Engineer: The target is an Actinomyces protein, the Type VII secretion system protein EssD-like domain-containing protein.

Target sequence: MPNVTYTVDGTFHYTTDGAGRTVLVEADGFEVARWRRRSKRLQAQIGHLGGEGFNGGHLAAHEFGGPPEAINVAPMHRDVNLPVKGVDTFYKFEKKVRDDPGNYRDIRVEVRYADPGAASPTGSLEGLDPASRVPEKFRVKWKNSEGALDGKVFPNKAAADR

Starting minibinder sequence: SQEKFDEFFAQAVLIFAALARLLAAGGGPSTLEVDINLKTGDLEKTAKDLAKTFKKYAKEAEKATKGSKKLKKQVAEATKEFNKAFKKFLS

Analyst: Every structure and binding effect here is computed rather than measured.

Engineer: Is A17->R expected to increase the binder's affinity for the target?

Analyst: No; a large decrease is expected. The binder's A17, in helix 1, rests against target G18. Arginine reaches target G20 and hydrogen-bonds to the G18 backbone, but binder R21 loses its hold on G18, and binder Q11 its bond to target G123. The long side chain probably crowds a close fit against this loop.

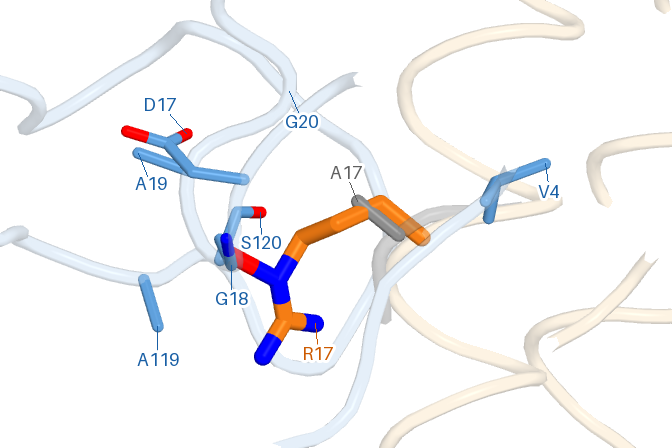
A17->R near target G18 and G20, with the old side chain gray, the new one orange and target residues blue. Only one of the repeated predictions is pictured each time, with dashes for its possible hydrogen bonds; the description keeps to bonds found in a majority of the models.

Engineer: Does the E7->Q variant bind more tightly than the running best, still the starting design?

Analyst: No, predicted binding is essentially unchanged. In helix 1, the binder trades E7's salt bridge with target R41 for a hydrogen bond to target Q45, while its E3 settles against R41. The charge pair seems replaceable.

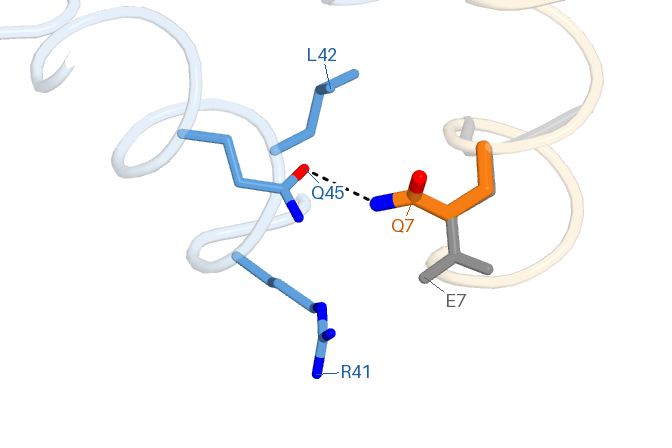
E7->Q with target R41, L42 and Q45.

Engineer: With A18->Q and L32->V, is binding tightened or loosened?

Analyst: Seemingly neither, in the prediction. In helix 1, glutamine gives up alanine's contact with target T122 and only grazes S120 and P121. On the binder's strand, valine keeps the backbone pairing with target N3 and T5 and the packing on V4, which may be what matters there.

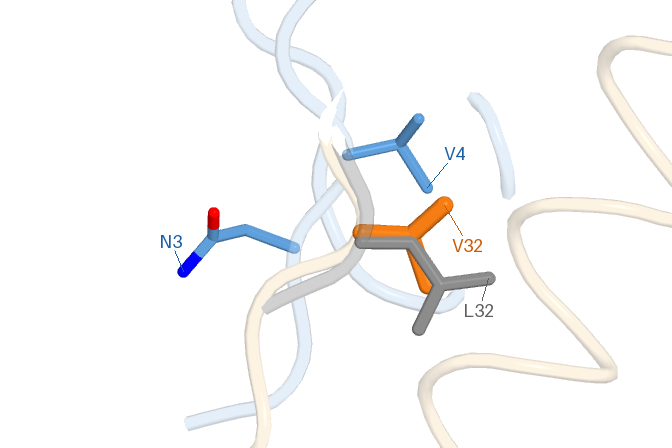
L32->V beside target N3 and V4.

Engineer: If D35->E went into the binder, would the complex be more or less stable?

Analyst: About equally stable, as modelled. Either acid at this strand position merely brushes target T7, so the extra length has little to act on.

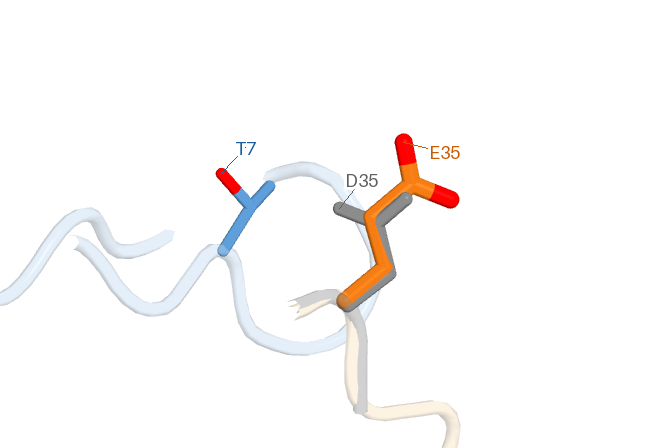
D35->E beside target T7.

Engineer: Are Q2->L and D6->S together expected to increase affinity?

Analyst: Yes, an increase is expected, and this becomes the running best. Both sit early in helix 1. Leucine packs against target R37 and P68, where glutamine only skimmed R36 and R37. Serine exchanges aspartate's contact with target S39 for a hydrogen bond to E69, and binder F5 and F9 now lean on E69 too. Removing a negative charge near that glutamate could help, though this variant can't separate the mutations.

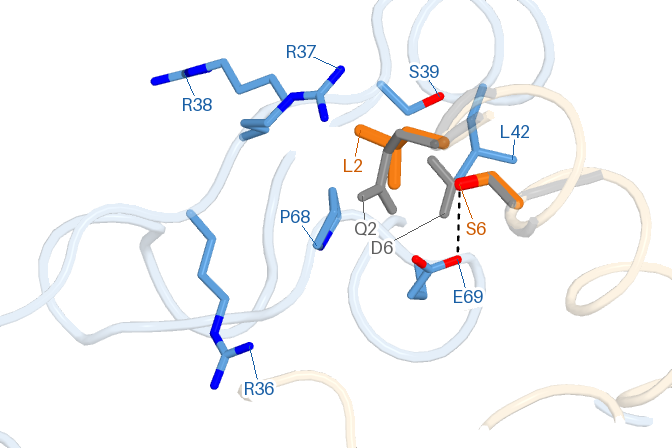
Q2->L and D6->S among target R37, S39, P68 and E69.

Engineer: Does adding A18->V give tighter binding than the new running best?

Analyst: No, computed binding is essentially the same. Valine loses the contact with target T122, and binder R21 loses its hydrogen bonds to the target backbone at G18 and S120. New contacts from binder V13 to target Y6 and binder L14 to target S124 may compensate.

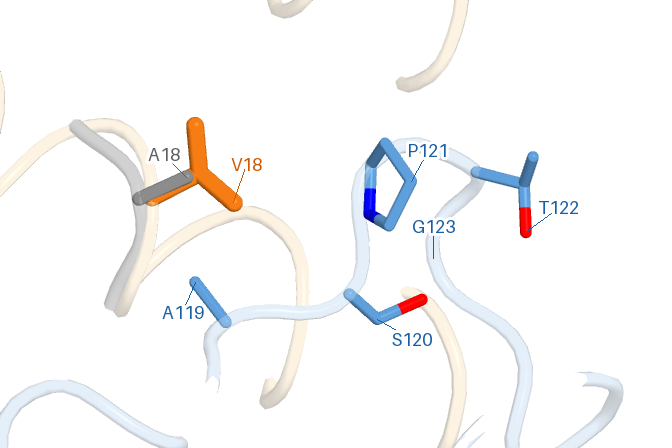
A18->V along target A119 to G123.

Engineer: Does F16->N tighten or loosen binding?

Analyst: Neither, going by the model. This helix 1 residue packs on target V4 as either side chain, so the ring appears dispensable. Asparagine adds a hydrogen bond to target Y6, while the one between binder S6 and target E69 disappears.

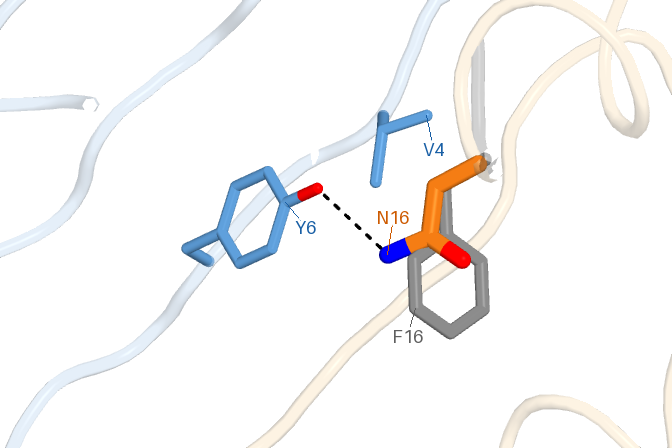
F16->N with target V4 and Y6.

Engineer: Would A18->F with E77->Q make the complex more or less stable?

Analyst: It is predicted to be about as stable. Phenylalanine lies against target T122 as alanine did, while the binder's helix 3 eases off T122 at positions 77 and 78. With glutamine and valine also tolerated, binder position 18 looks permissive.

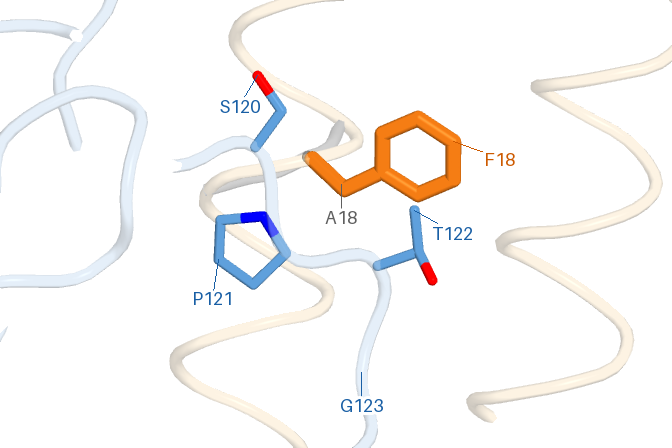
A18->F near target P121, T122 and G123.

Engineer: Is L2->Q, restoring the original residue, expected to raise affinity?

Analyst: Yes, a rise is expected, making this the running best. Glutamine keeps leucine's packing on target R37 and P68, and its amide adds a hydrogen bond to E69. Binder L38 also picks up target P67. Only D6->S now differs from the start, so the serine accounts for the predicted gain over that design.

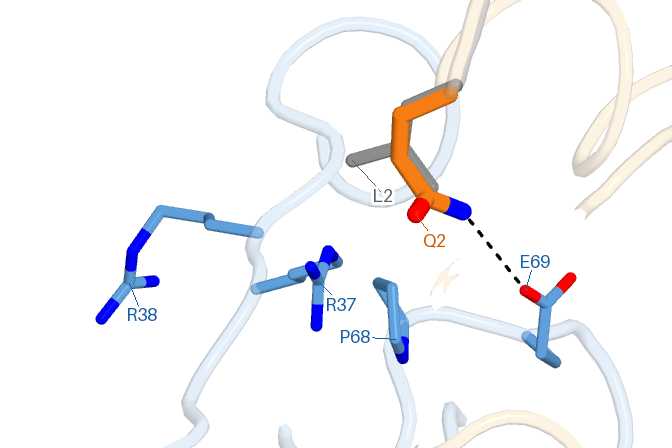
L2->Q with target R37, P68 and E69.

Engineer: Does the variant with Q2->I and E3->D bind more tightly than that?

Analyst: No; predicted binding is weaker. Isoleucine still touches target P68 but loses R37 and cannot hydrogen-bond to E69. The shorter acid at binder position 3 keeps its bond to target S39 and its contact with R41, but packs less on S39. Either could contribute, though the leucine result also suggests that position 2 benefits from a polar tip.

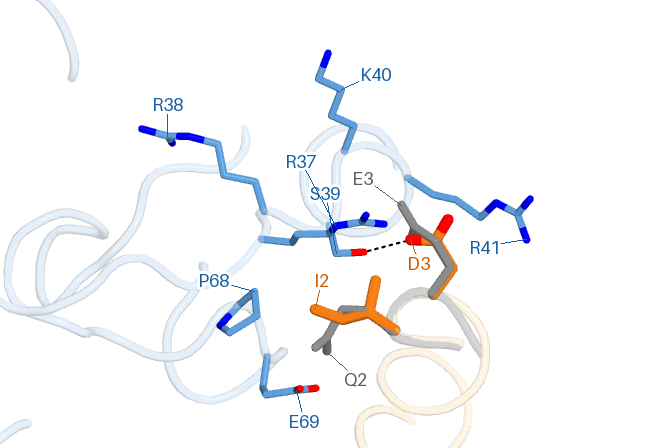
Q2->I and E3->D near target S39, R41, P68 and E69.

Engineer: With A17->H and V34->Y, is binding tightened or loosened?

Analyst: Loosened, by the look of the prediction. Histidine trades target G18 for a wider patch including N3, V4 and G20, and hydrogen-bonds to T16 and D17. Tyrosine keeps the strand pairing and adds target V4. Meanwhile binder F16 shifts from target V4 to Y6, and binder V13 and L14 lose target G20 and L128. The added bulk may displace helix 1, as arginine at 17 hinted, but the tyrosine could share the blame.

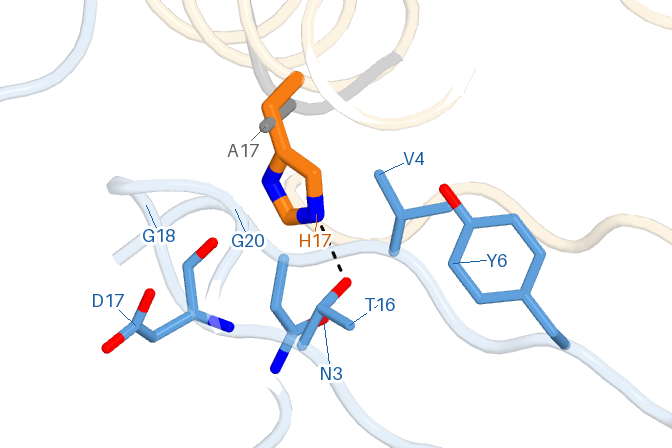
A17->H among target V4, T16, D17, G18 and G20.

Engineer: If L32->V and L38->D went in, would the complex be more or less stable?

Analyst: About equally stable, by computation. Valine again preserves the strand pairing. In the loop after the binder's strand, aspartate gives up leucine's packing on target V8 and P67, keeps the backbone bond to D9, and forms a salt bridge with R36. Polar contacts may be standing in for hydrophobic ones.

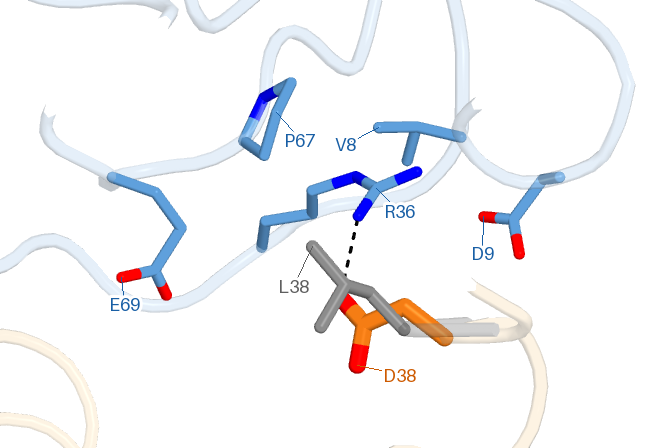
L38->D with target V8, D9, R36 and P67.

Engineer: Should F5->D with N37->R increase affinity?

Analyst: No; a decrease is expected. Binder F5 lay against target E69, whereas aspartate finds no lasting partner, and binder Q2 and S6 both lose their hydrogen bonds to E69. Arginine in the binder's loop hardly reaches target D9, much like asparagine. Losing the ring and putting an acid near E69 is the likelier cause, although neither mutation is tested alone.

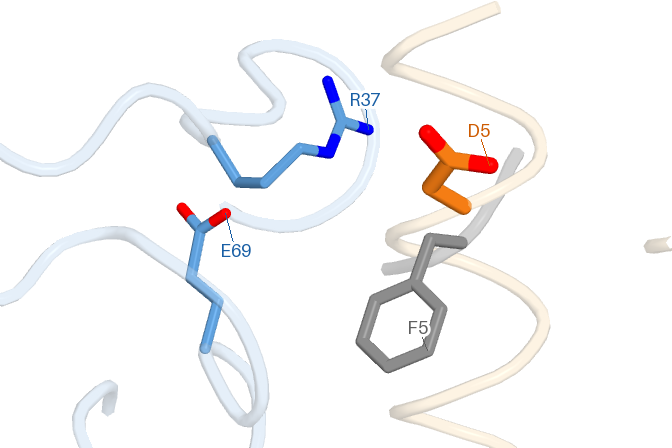
F5->D near target R37 and E69.

Engineer: Does the A78->Y variant bind more tightly than the running best?

Analyst: No, modelled binding is essentially unchanged. Alanine in helix 3 scarcely meets target T122, while tyrosine reaches P121. Helix 1 gains contacts along that target loop but loses others near its own start, including the salt bridge to target R41, so the changes may cancel.

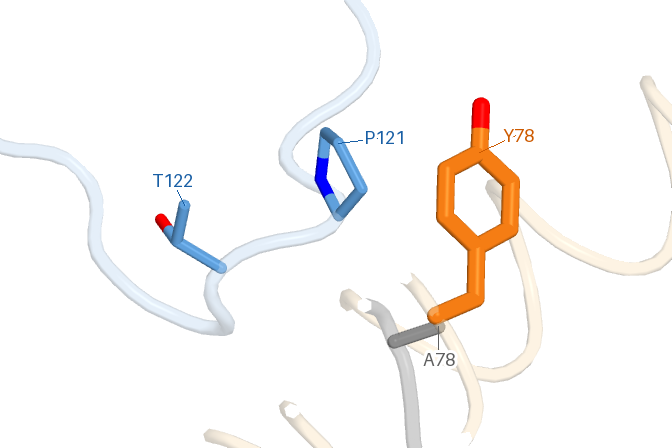
A78->Y beside target P121 and T122.

Engineer: Is binding tightened or loosened by R21->P?

Analyst: Seemingly neither, as computed. Arginine in helix 1 touches target P2, G18 and A119 and hydrogen-bonds to the backbone of G18 and S120. Proline retains only P2, and can also strain a helix. Binder L14 gains target G20 and S120, but the contacts don't fully explain the tolerance.

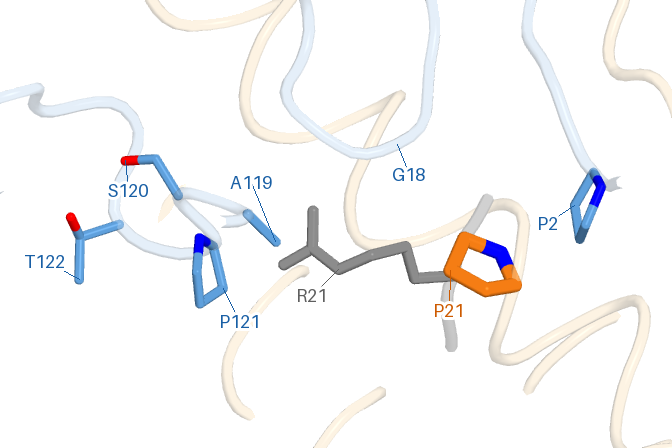
R21->P with target P2, G18, A119 and S120.

Engineer: Would A24->F and A78->L leave the complex more or less stable?

Analyst: About equally stable, the prediction says. Phenylalanine in helix 1 packs on target P2, and leucine in helix 3 on target P121, where the alanines made little contact. Binder L14 and A18 lose target L128 and T122, however. Extra bulk at these edges appears to bring no net benefit.

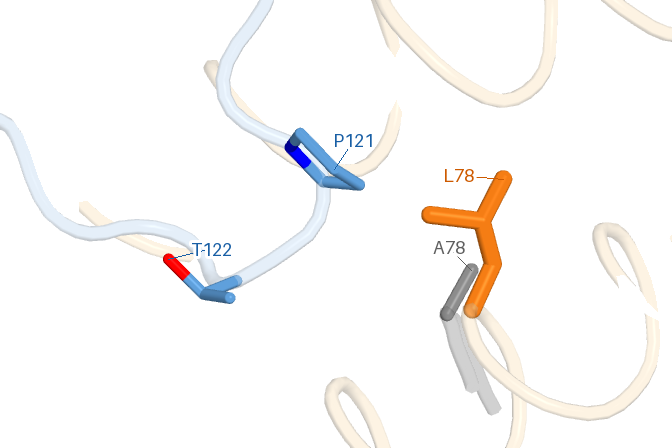
A78->L beside target P121 and T122.

Engineer: Are A20->F and L38->M expected to increase affinity?

Analyst: No; they are expected to lower it. In helix 1, phenylalanine presses on target P2, N3 and V4, which alanine only skirted. Methionine keeps leucine's contacts and adds target E69. Binder F16 and R21 lose target V4 and P2, and binder T31 its hydrogen bond to N3. The ring may be crowding its neighbours, but the pair leaves that uncertain.

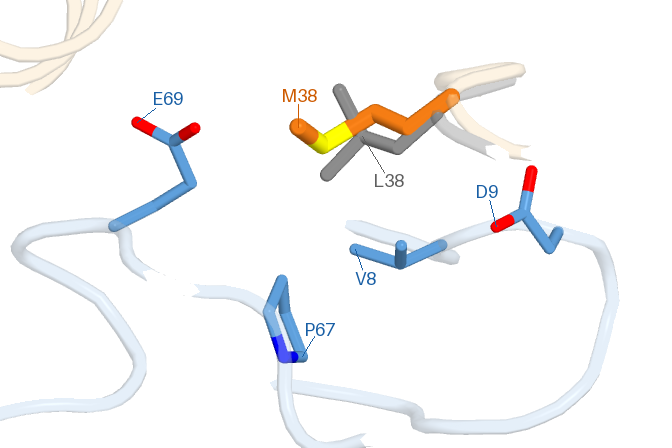
L38->M with target V8, D9, P67 and E69.

Engineer: Which design comes out best overall?

Analyst: The starting binder with D6->S alone, which has a confidently predicted interface.

Final sequence: SQEKFSEFFAQAVLIFAALARLLAAGGGPSTLEVDINLKTGDLEKTAKDLAKTFKKYAKEAEKATKGSKKLKKQVAEATKEFNKAFKKFLS

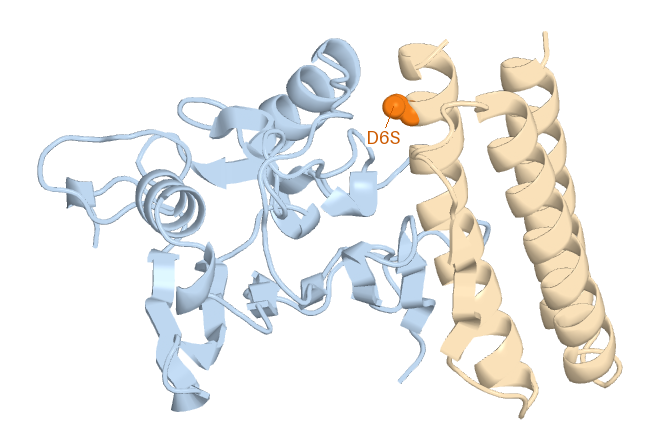
The whole final complex, with the target pale blue, the binder pale orange and the side chain changed by D6->S as orange spheres.

Engineer: What does this target want from a binder?

Analyst: The predictions favor a binder that pairs its backbone, from S30 to I36, with target N3 to D9, and lays a helix alongside. That helix puts hydrophobic F9, V13 and L14 against target Y6, I71, L125 and L128, though these binder positions go unvaried here.

The predicted gains centre on target E69. They favor a small, neutral hydrogen-bond donor at binder position 6, glutamine over leucine or isoleucine at 2, and probably the phenylalanine at 5. Alanine is favored at 17 and, less certainly, at 20. Binder positions 7, 16, 18, 21, 24, 32, 35, 77 and 78 accept the substitutions tried without a predicted gain, and 38 accepts aspartate.

The predictions argue against acids at binder positions 5 and 6, near target E69, and against bulky side chains where the helix lies close to target G18 and V4, even when they add contacts of their own.